Mutating a minibinder against glycine cleavage system H protein

The target is glycine cleavage system H protein, a small lipoyl carrier that shuttles intermediates between the enzymes that break down glycine. The site is a patch of strands and loops with a short helical stretch at its edge.

Target sequence: MNTPSNLKYAKSDEWFDPATGKVGITDFAQSQLSDIVFVEILVEEGEDITAGKPIASVESVKASAEIYAPASGKVSKVNQGVVEKPELINSDPFGEAWLIQLDGGTAGDLMDSSAYEADSASRAH

Starting binder, 66 residues: VAYNIFKILLRESLVRLYRRFGRRRGRRRRRRRRYRREVRRLKKEFEREFLRENGIESMEEVERRR

Backbone model:
């Protein structure tokens, strides 16, 4: 499992990049969901959001998941690329498959990579 | 090959369902729960049809092949 050390992680399996403001779901999350076939972004550019707000919904062949904001801030960009190509979540969850980008993002109560690896490992099947 | 076609068709059906129930433009409703139920029904129907059409006993077998 890949868990980049420069990111911060929510217990609900979202990552936040404090350097870029980008948000997505983790490699652990995509592996548990299986092949992703549909992504809906629930927020709009220009919207102010609070950590914990639902920001996206994903459908896989196996399951459905709601994705929650790991940080508070203003949505500066929504990634239409991942909406058009949901399989990017499976192939490149920390790169091309970011979901939203926050301007002035303030992280909530997030874990570093080591803490997240321990947490997700306790939930692995 | 058949699995990839299943994914494409499932995605296209989900897009159509979203346009009817989930689209924001005057149609986004407090029906999020109803929309989610319809998504689950559609996925089960596709799963059942895919297994039948391909002579596969279960989705566990399909997952082993992906």
């Amino acid at each position: 499992m890949n868990t980049p050390s420069n990111l911060k992680y929510a217990k609900s399996d979202e990552w936040f990049d404090p350097a870029t403001g980008k948000v997505g779901i983790t490699d652990f999350a995509q592996s548990q969901l299986s092949d992703i076939v549909f992504v809906e972004i629930l927020v709009e550019e220009g919207e102010d959001i609070t950590a914990g707000k639902p920001i996206a919904s994903v459908e896989s062949v196996k399951a459905s998941a709601e994705i929650y904001a790991p940080a508070s801030g203003k949505v500066s960009k929504v990634n239409q690329g991942v909406v058009e190509k949901p399989e990017l979540i499976n192939s490149d969850p920390f790169g091309e498959a970011w979901l939203i980008q926050l301007d002035g993002g303030t992280a909530g109560d997030l874990m570093d990579s080591s803490a997240y690896e321990a947490d997700s490992a306790s939930r692995a099947h | 090959v058949a699995y990839n076609i299943f994914k494409i068709l499932l995605r296209e059906s989900l897009v159509r369902l979203y346009r009817r129930f989930g689209r924001r433009r005057g149609r986004r409703r407090r029906r999020r729960r109803r929309y989610r139920r319809e998504v689950r029904r559609l996925k089960k129907e596709f799963e059942r049809e895919f297994l039948r059409e391909n002579g596969i006993e279960s989705m566990e077998e399909v997952e082993r092949r992906r």

On the target, hydrophobic V37 and F38 lie among acidic D35, E40, E59 and E66, with S57, the S60 to A63 loop and helical V83 to P86 nearby. The binder faces them mainly with its first two helices. Structures and outcomes here are computed, and nothing said about binding has been measured. Each step mutates the working design, initially the starting binder, and is compared with it.

The first step is R11V+Y35F+R36H. Binder R11 hydrogen-bonds to the backbone of target V37 and V83 and rests against V37 and P86. Binder Y35 grazes target F38 and E40, while binder R36 bonds to target S57 and S64 and forms a salt bridge with E59. The variant scores far below the working design and has no reliable pose. Valine cannot hydrogen-bond through its side chain and histidine is mostly uncharged, so both helices may lose an anchor.

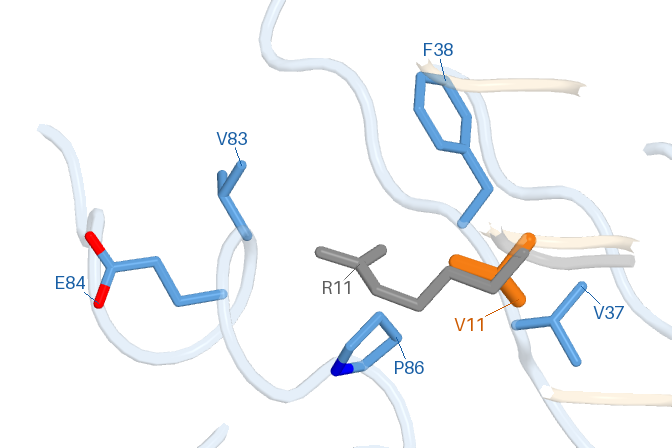
R11V laid onto the earlier pose, with the old side chain gray, the new one orange, and target residues including V37, V83 and P86 blue. Here and below, any dashes link polar atoms that lie close in one sampled model; the description keeps to bonds found in a majority of the models.

Next comes L10I+Y18R. Binder L10 lies against target V37, and binder Y18 against target F38 and E40. The pair is predicted to weaken binding greatly, leaving the binder's placement uncertain. Isoleucine's branching may fit the helix less well, or a charge may sit poorly beside target F38.

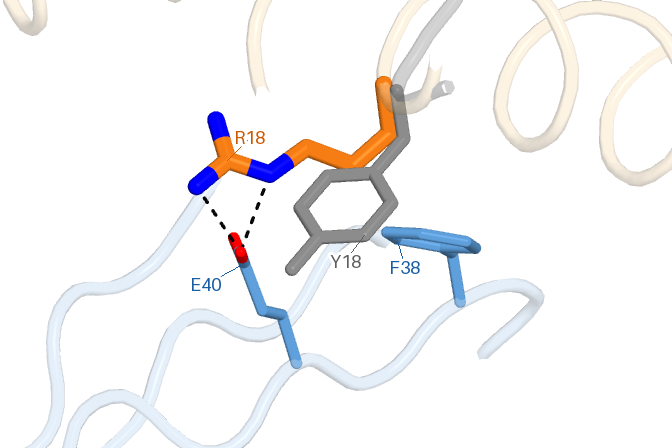
Y18R beside target F38 and E40.

R11Y+Y18H+K43H replaces the binder's arginine at the target V37 backbone, its tyrosine on target F38, and K43, which pairs with target E59 and bonds to the backbone of S60 and A63. It scores far lower, with no dependable pose. Removing two positive charges that face an acidic protein is a plausible cause.

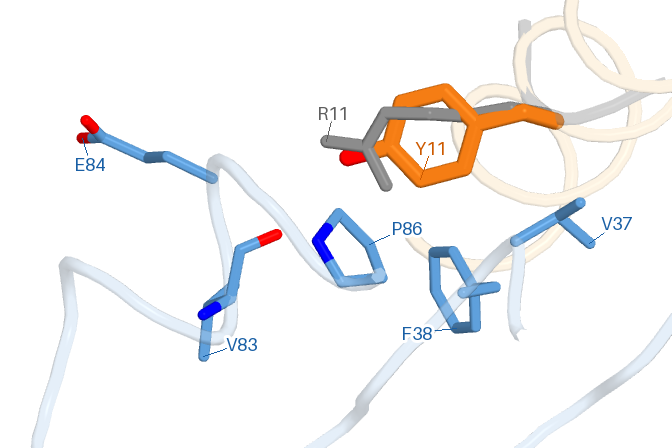
R11Y laid onto the earlier pose, near target V37, V83 and P86.

In K7R+E63P, binder K7 starts out against target D35 and V37, salt-bridged to D35, and binder E63 only brushes target K62. The mutations are expected to hurt badly, and the complex is not predicted with confidence. Arginine keeps the charge, though in a bulkier form, while proline could disrupt the binder's third helix.

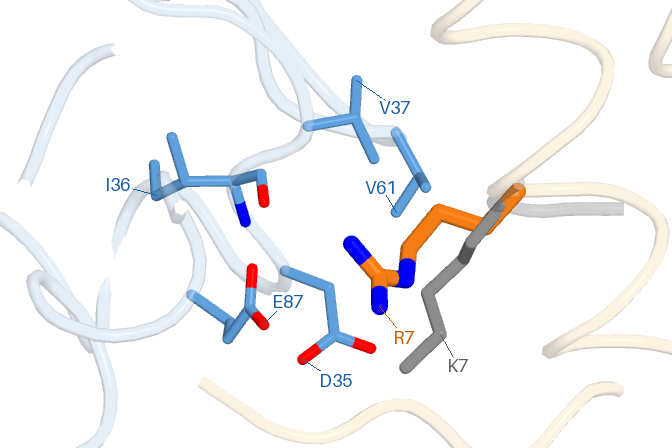
K7R laid onto the earlier pose, near target D35, V37 and V61.

Y18H+R36H+K43M alters the binder's contact with target F38 and E40, along with both of its salt bridges to target E59. This scores below the working design. Binder H18 keeps the packing and adds a hydrogen bond to target E40, H36 bonds to target E66 instead of its old partners, and M43 merely rests on target E59. Binder R32 also loses its bonds to target E40 and S57, and R11 its packing on target V37. The new hydrogen bonds probably cannot make up for the lost charge pairs.

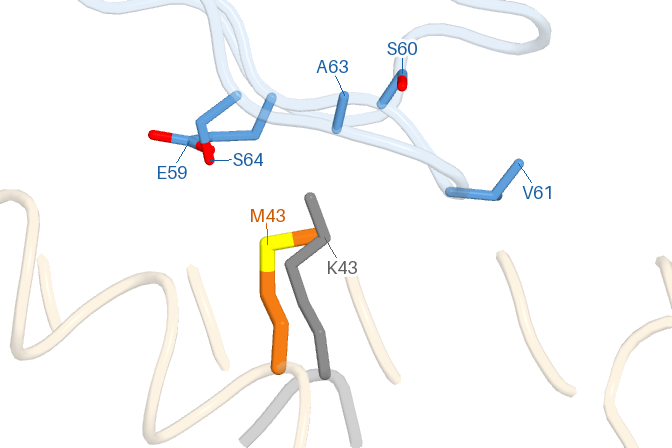
K43M beside target E59, S60 and A63.

R11K+E63D swaps like for like at the binder's contact with target V37, V83 and P86 and its faint contact with target K62. The prediction is much weaker binding, with no settled pose. Charge alone is evidently not enough: lysine may not reproduce the backbone bonds, or aspartate may destabilize the third helix.

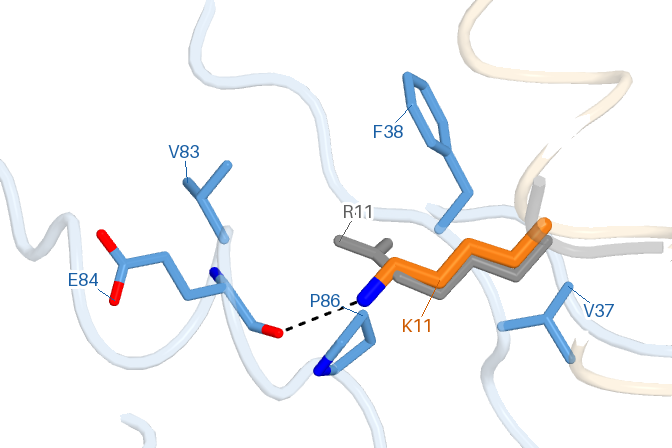
R11K near target V37, V83 and P86.

R11F+R28S+R36L changes the binder arginines bonded to the target V37 backbone and to target S57, E59 and S64, plus R28, which has no stable partner. The result scores far below the working design and yields no trustworthy pose. Phenylalanine and leucine offer those polar groups no hydrogen bonds, which likely matters.

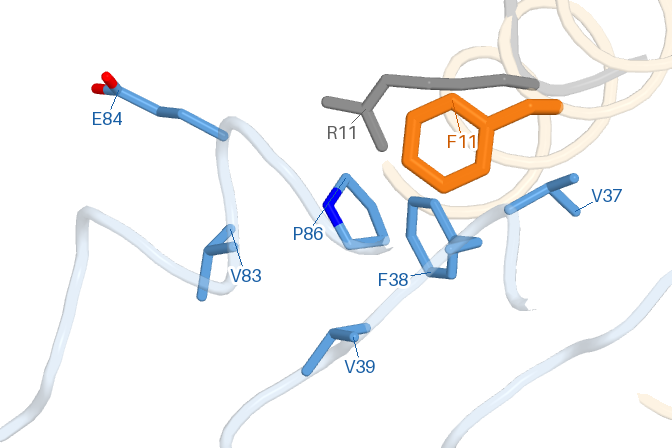
R11F laid onto the earlier pose, near target V37, V83 and P86.

With K43S+E63Q, the old binder residues are the lysine that links target E59 to the S60 and A63 backbone and the glutamate that skims target K62. Binding is predicted to weaken sharply, and no firm pose emerges. Serine, short and neutral, probably cannot cover the lysine's span.

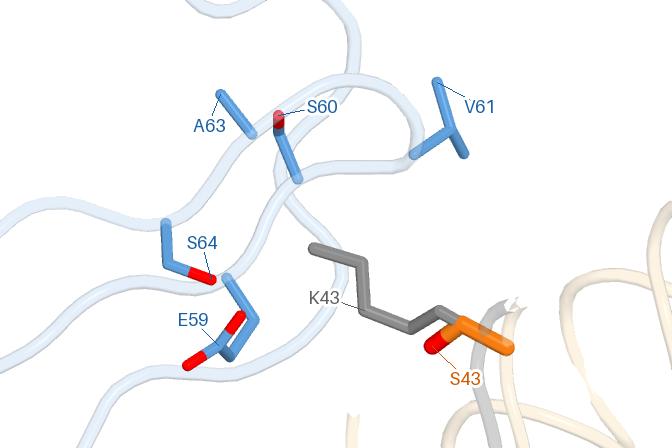
K43S laid onto the earlier pose, near target E59, S60 and A63.

R11W+Y35E+R36Q revisits the binder positions facing target V37 and P86, F38 and E40, and S57, E59 and S64, respectively. It is expected to hurt greatly, and the docking is unresolved. Tryptophan may be too large, while the other mutations add a negative charge and remove a positive one near target acids.

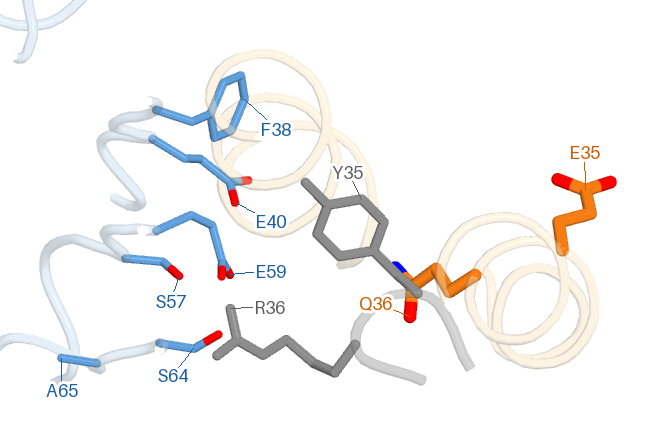
R36Q and Y35E laid onto the earlier pose, near target F38, E40, S57 and E59.

The following step is F6L+Y18K+R36F. Binder F6 leans on target V61, Y18 on target F38 and E40, and R36 pairs with target E59. The variant scores far lower, without a credible pose. Reduced aromatic packing on the first helix and a lost salt bridge on the second could both contribute.

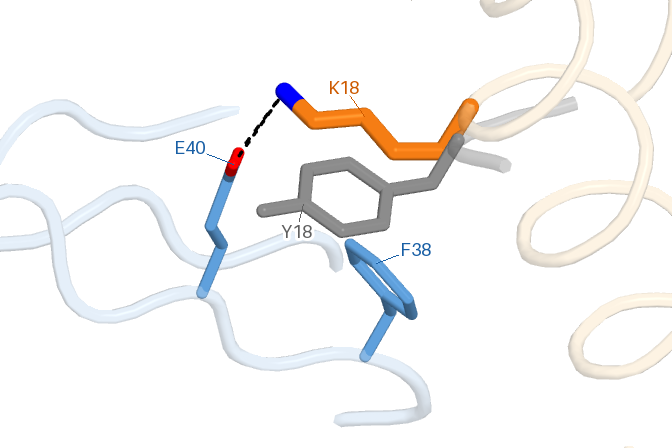
Y18K beside target F38 and E40.

K7G+L14A+R32P acts on binder K7, paired with target D35, and L14, which sits against target F38 and E59. Binder R32 bridges target E40 and E66, touches L42 and bonds to S57. A large weakening of binding is predicted, and the pose is uncertain. All three side chains shrink, and glycine and proline tend to destabilize helices, so the fold may suffer too.

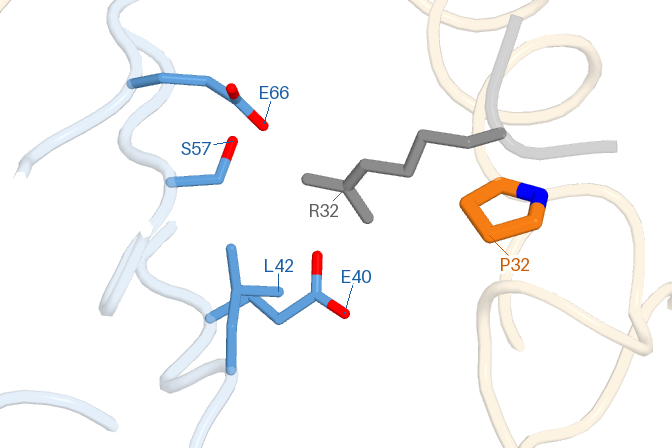
R32P laid onto the earlier pose, near target E40, L42, S57 and E66.

Y3H+E63K+R66L works near the binder's ends. Its Y3 packs against and bonds to target D35, E63 lightly touches target K62, and R66 bonds to target S34 and pairs with D35. This scores far below the working design and cannot be placed reliably. The hold on target D35 may loosen, and the new lysine may repel target K62.

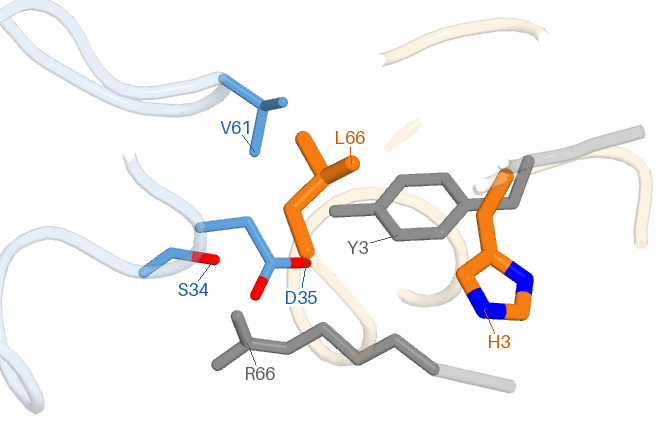
R66L and Y3H laid onto the earlier pose, near target S34, D35 and V61.

Y35F+R36K takes the hydroxyl from the binder tyrosine that grazes target F38 and E40, and puts lysine in place of the arginine at target S57, E59 and S64. It scores above the working design and replaces it. Neither new residue makes a stable contact in this model. Binder Y18 gains packing on target S57 and E59 and a hydrogen bond to E59, while binder R32 loses its bonds to target E40 and S57, and binder V39 leaves target E59. These shifts do not clearly explain the gain, though position 36 does stay positive.

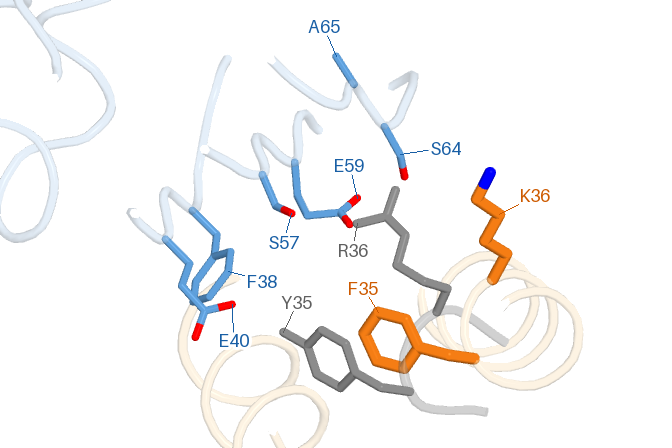
R36K and Y35F near target F38, E40, S57 and E59.

In V1S+R48E+R66Q, binder V1 and R48 have no lasting target contact, and R66 by now touches and pairs with target D35. The set is predicted to strengthen binding and is carried forward. None of the new residues holds a contact. Elsewhere, binder R11 gains a bond to the target E84 backbone, R32 recovers target E40, and F35 settles on target F38. Binder L10, L14 and Y18 lose packing on target V61, E59 and S57, respectively. The benefit may be indirect, perhaps from less repulsion within a very arginine-rich binder.

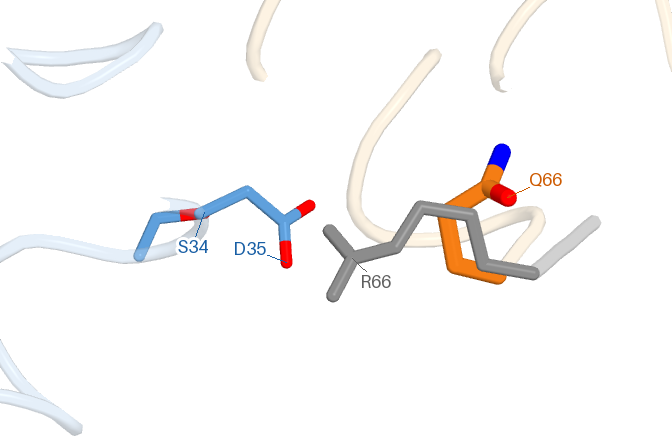
R66Q near target S34 and D35.

K7I+Y18N+V39D changes the binder's salt bridge to target D35, its ring on target F38 and E40, and V39, which is back against target E59. The mutations are expected to hurt severely, and no pose is well supported. Losing the lysine and putting an acid next to target E59 both plausibly work against this acidic site.

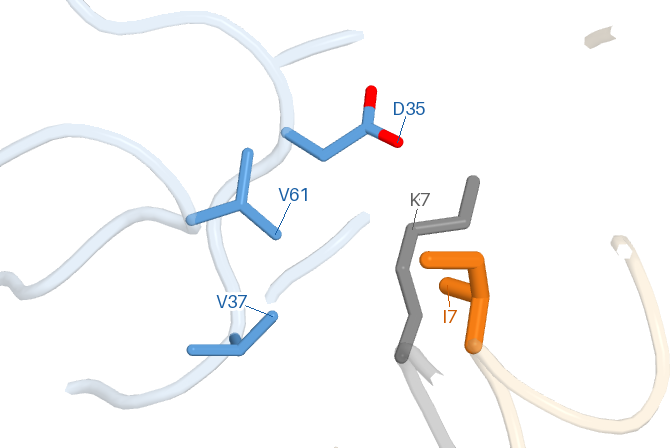
K7I near target D35, V37 and V61.

For R11H+Y18S+E47T, binder R11 begins bonded to the backbone of target V37, V83 and E84 and packed against V37 and P86. Binder Y18 lies on target F38 and E40, and E47 brushes target V61. The variant scores higher and becomes the working design. Binder H11 keeps the bond to the target V37 backbone and the packing on P86, S18 still touches target F38, and T47 has no regular partner. Histidine seems able to combine a hydrogen bond and packing in a compact shape. Having fewer contacts does not explain the gain, however, and no single mutation can be credited.

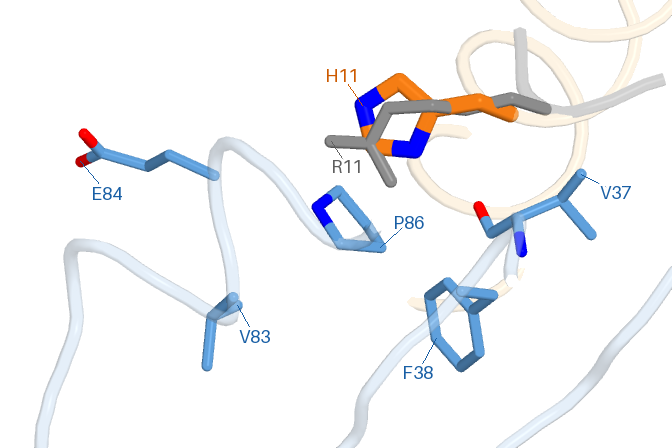
R11H near target V37, V83 and P86.

Y3P+K7L+K36R replaces binder Y3 and K7, both bonded to target D35, and K36, which now bonds to target S57 and S64 and pairs with E59. It scores far below the working design, with no convincing pose. Arginine made those same contacts in the starting binder, so the likelier cause is the loss of both bonds to target D35.

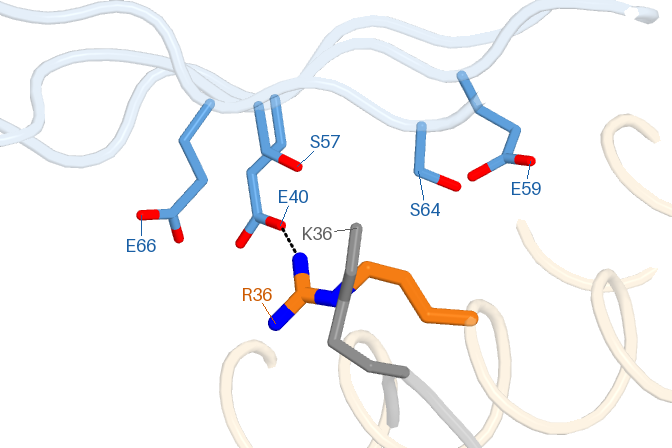
K36R near target S57, E59 and S64.

The best design is the one reached with R11H+Y18S+E47T, and it also carries Y35F+R36K and V1S+R48E+R66Q. It scores far above the starting binder, and its interface is predicted with confidence.

Final binder: SAYNIFKILLHESLVRLSRRFGRRRGRRRRRRRRFKREVRRLKKEFTEEFLRENGIESMEEVERRQ

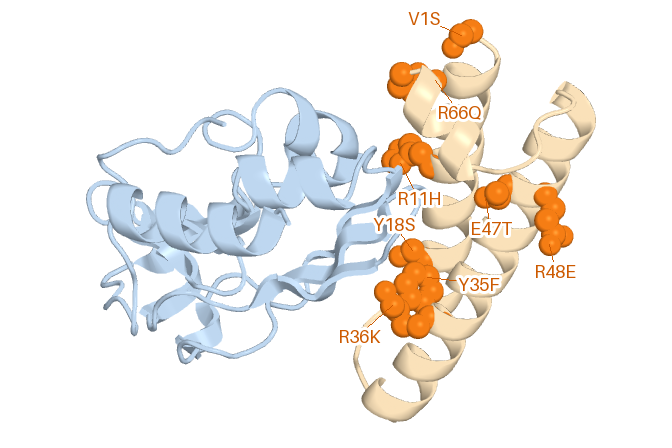
The final complex, with the target pale blue, the binder pale orange, and side chains that differ from the start as orange spheres.

The predictions favor a binder that covers target V37 and F38 and meets the surrounding acids with long positive side chains. Binder K7 pairs with target D35, assisted by a hydrogen bond from Y3. Binder R32 spans target E40 and E66, while K36 and K43 converge on target E59 and bond to the nearby serines and loop backbone. At the edge, binder E63 pairs with target K62.

For the hydrophobic center, the models favor binder L10 on target V37 and binder L14, V15 and F35 on target F38. Binder position 11 suits a side chain that can bond to the target V37 backbone while resting on P86, as histidine and arginine do. Position 18 can be as small as serine, and position 66 does not need a charge.

Since mutations always come in groups, the cautions are inferences. The predictions argue against removing the positive charge at binder positions 7, 32, 36 or 43, placing acids at 35 or 39, using hydrophobic residues or lysine at 11, and putting proline or glycine into the helices.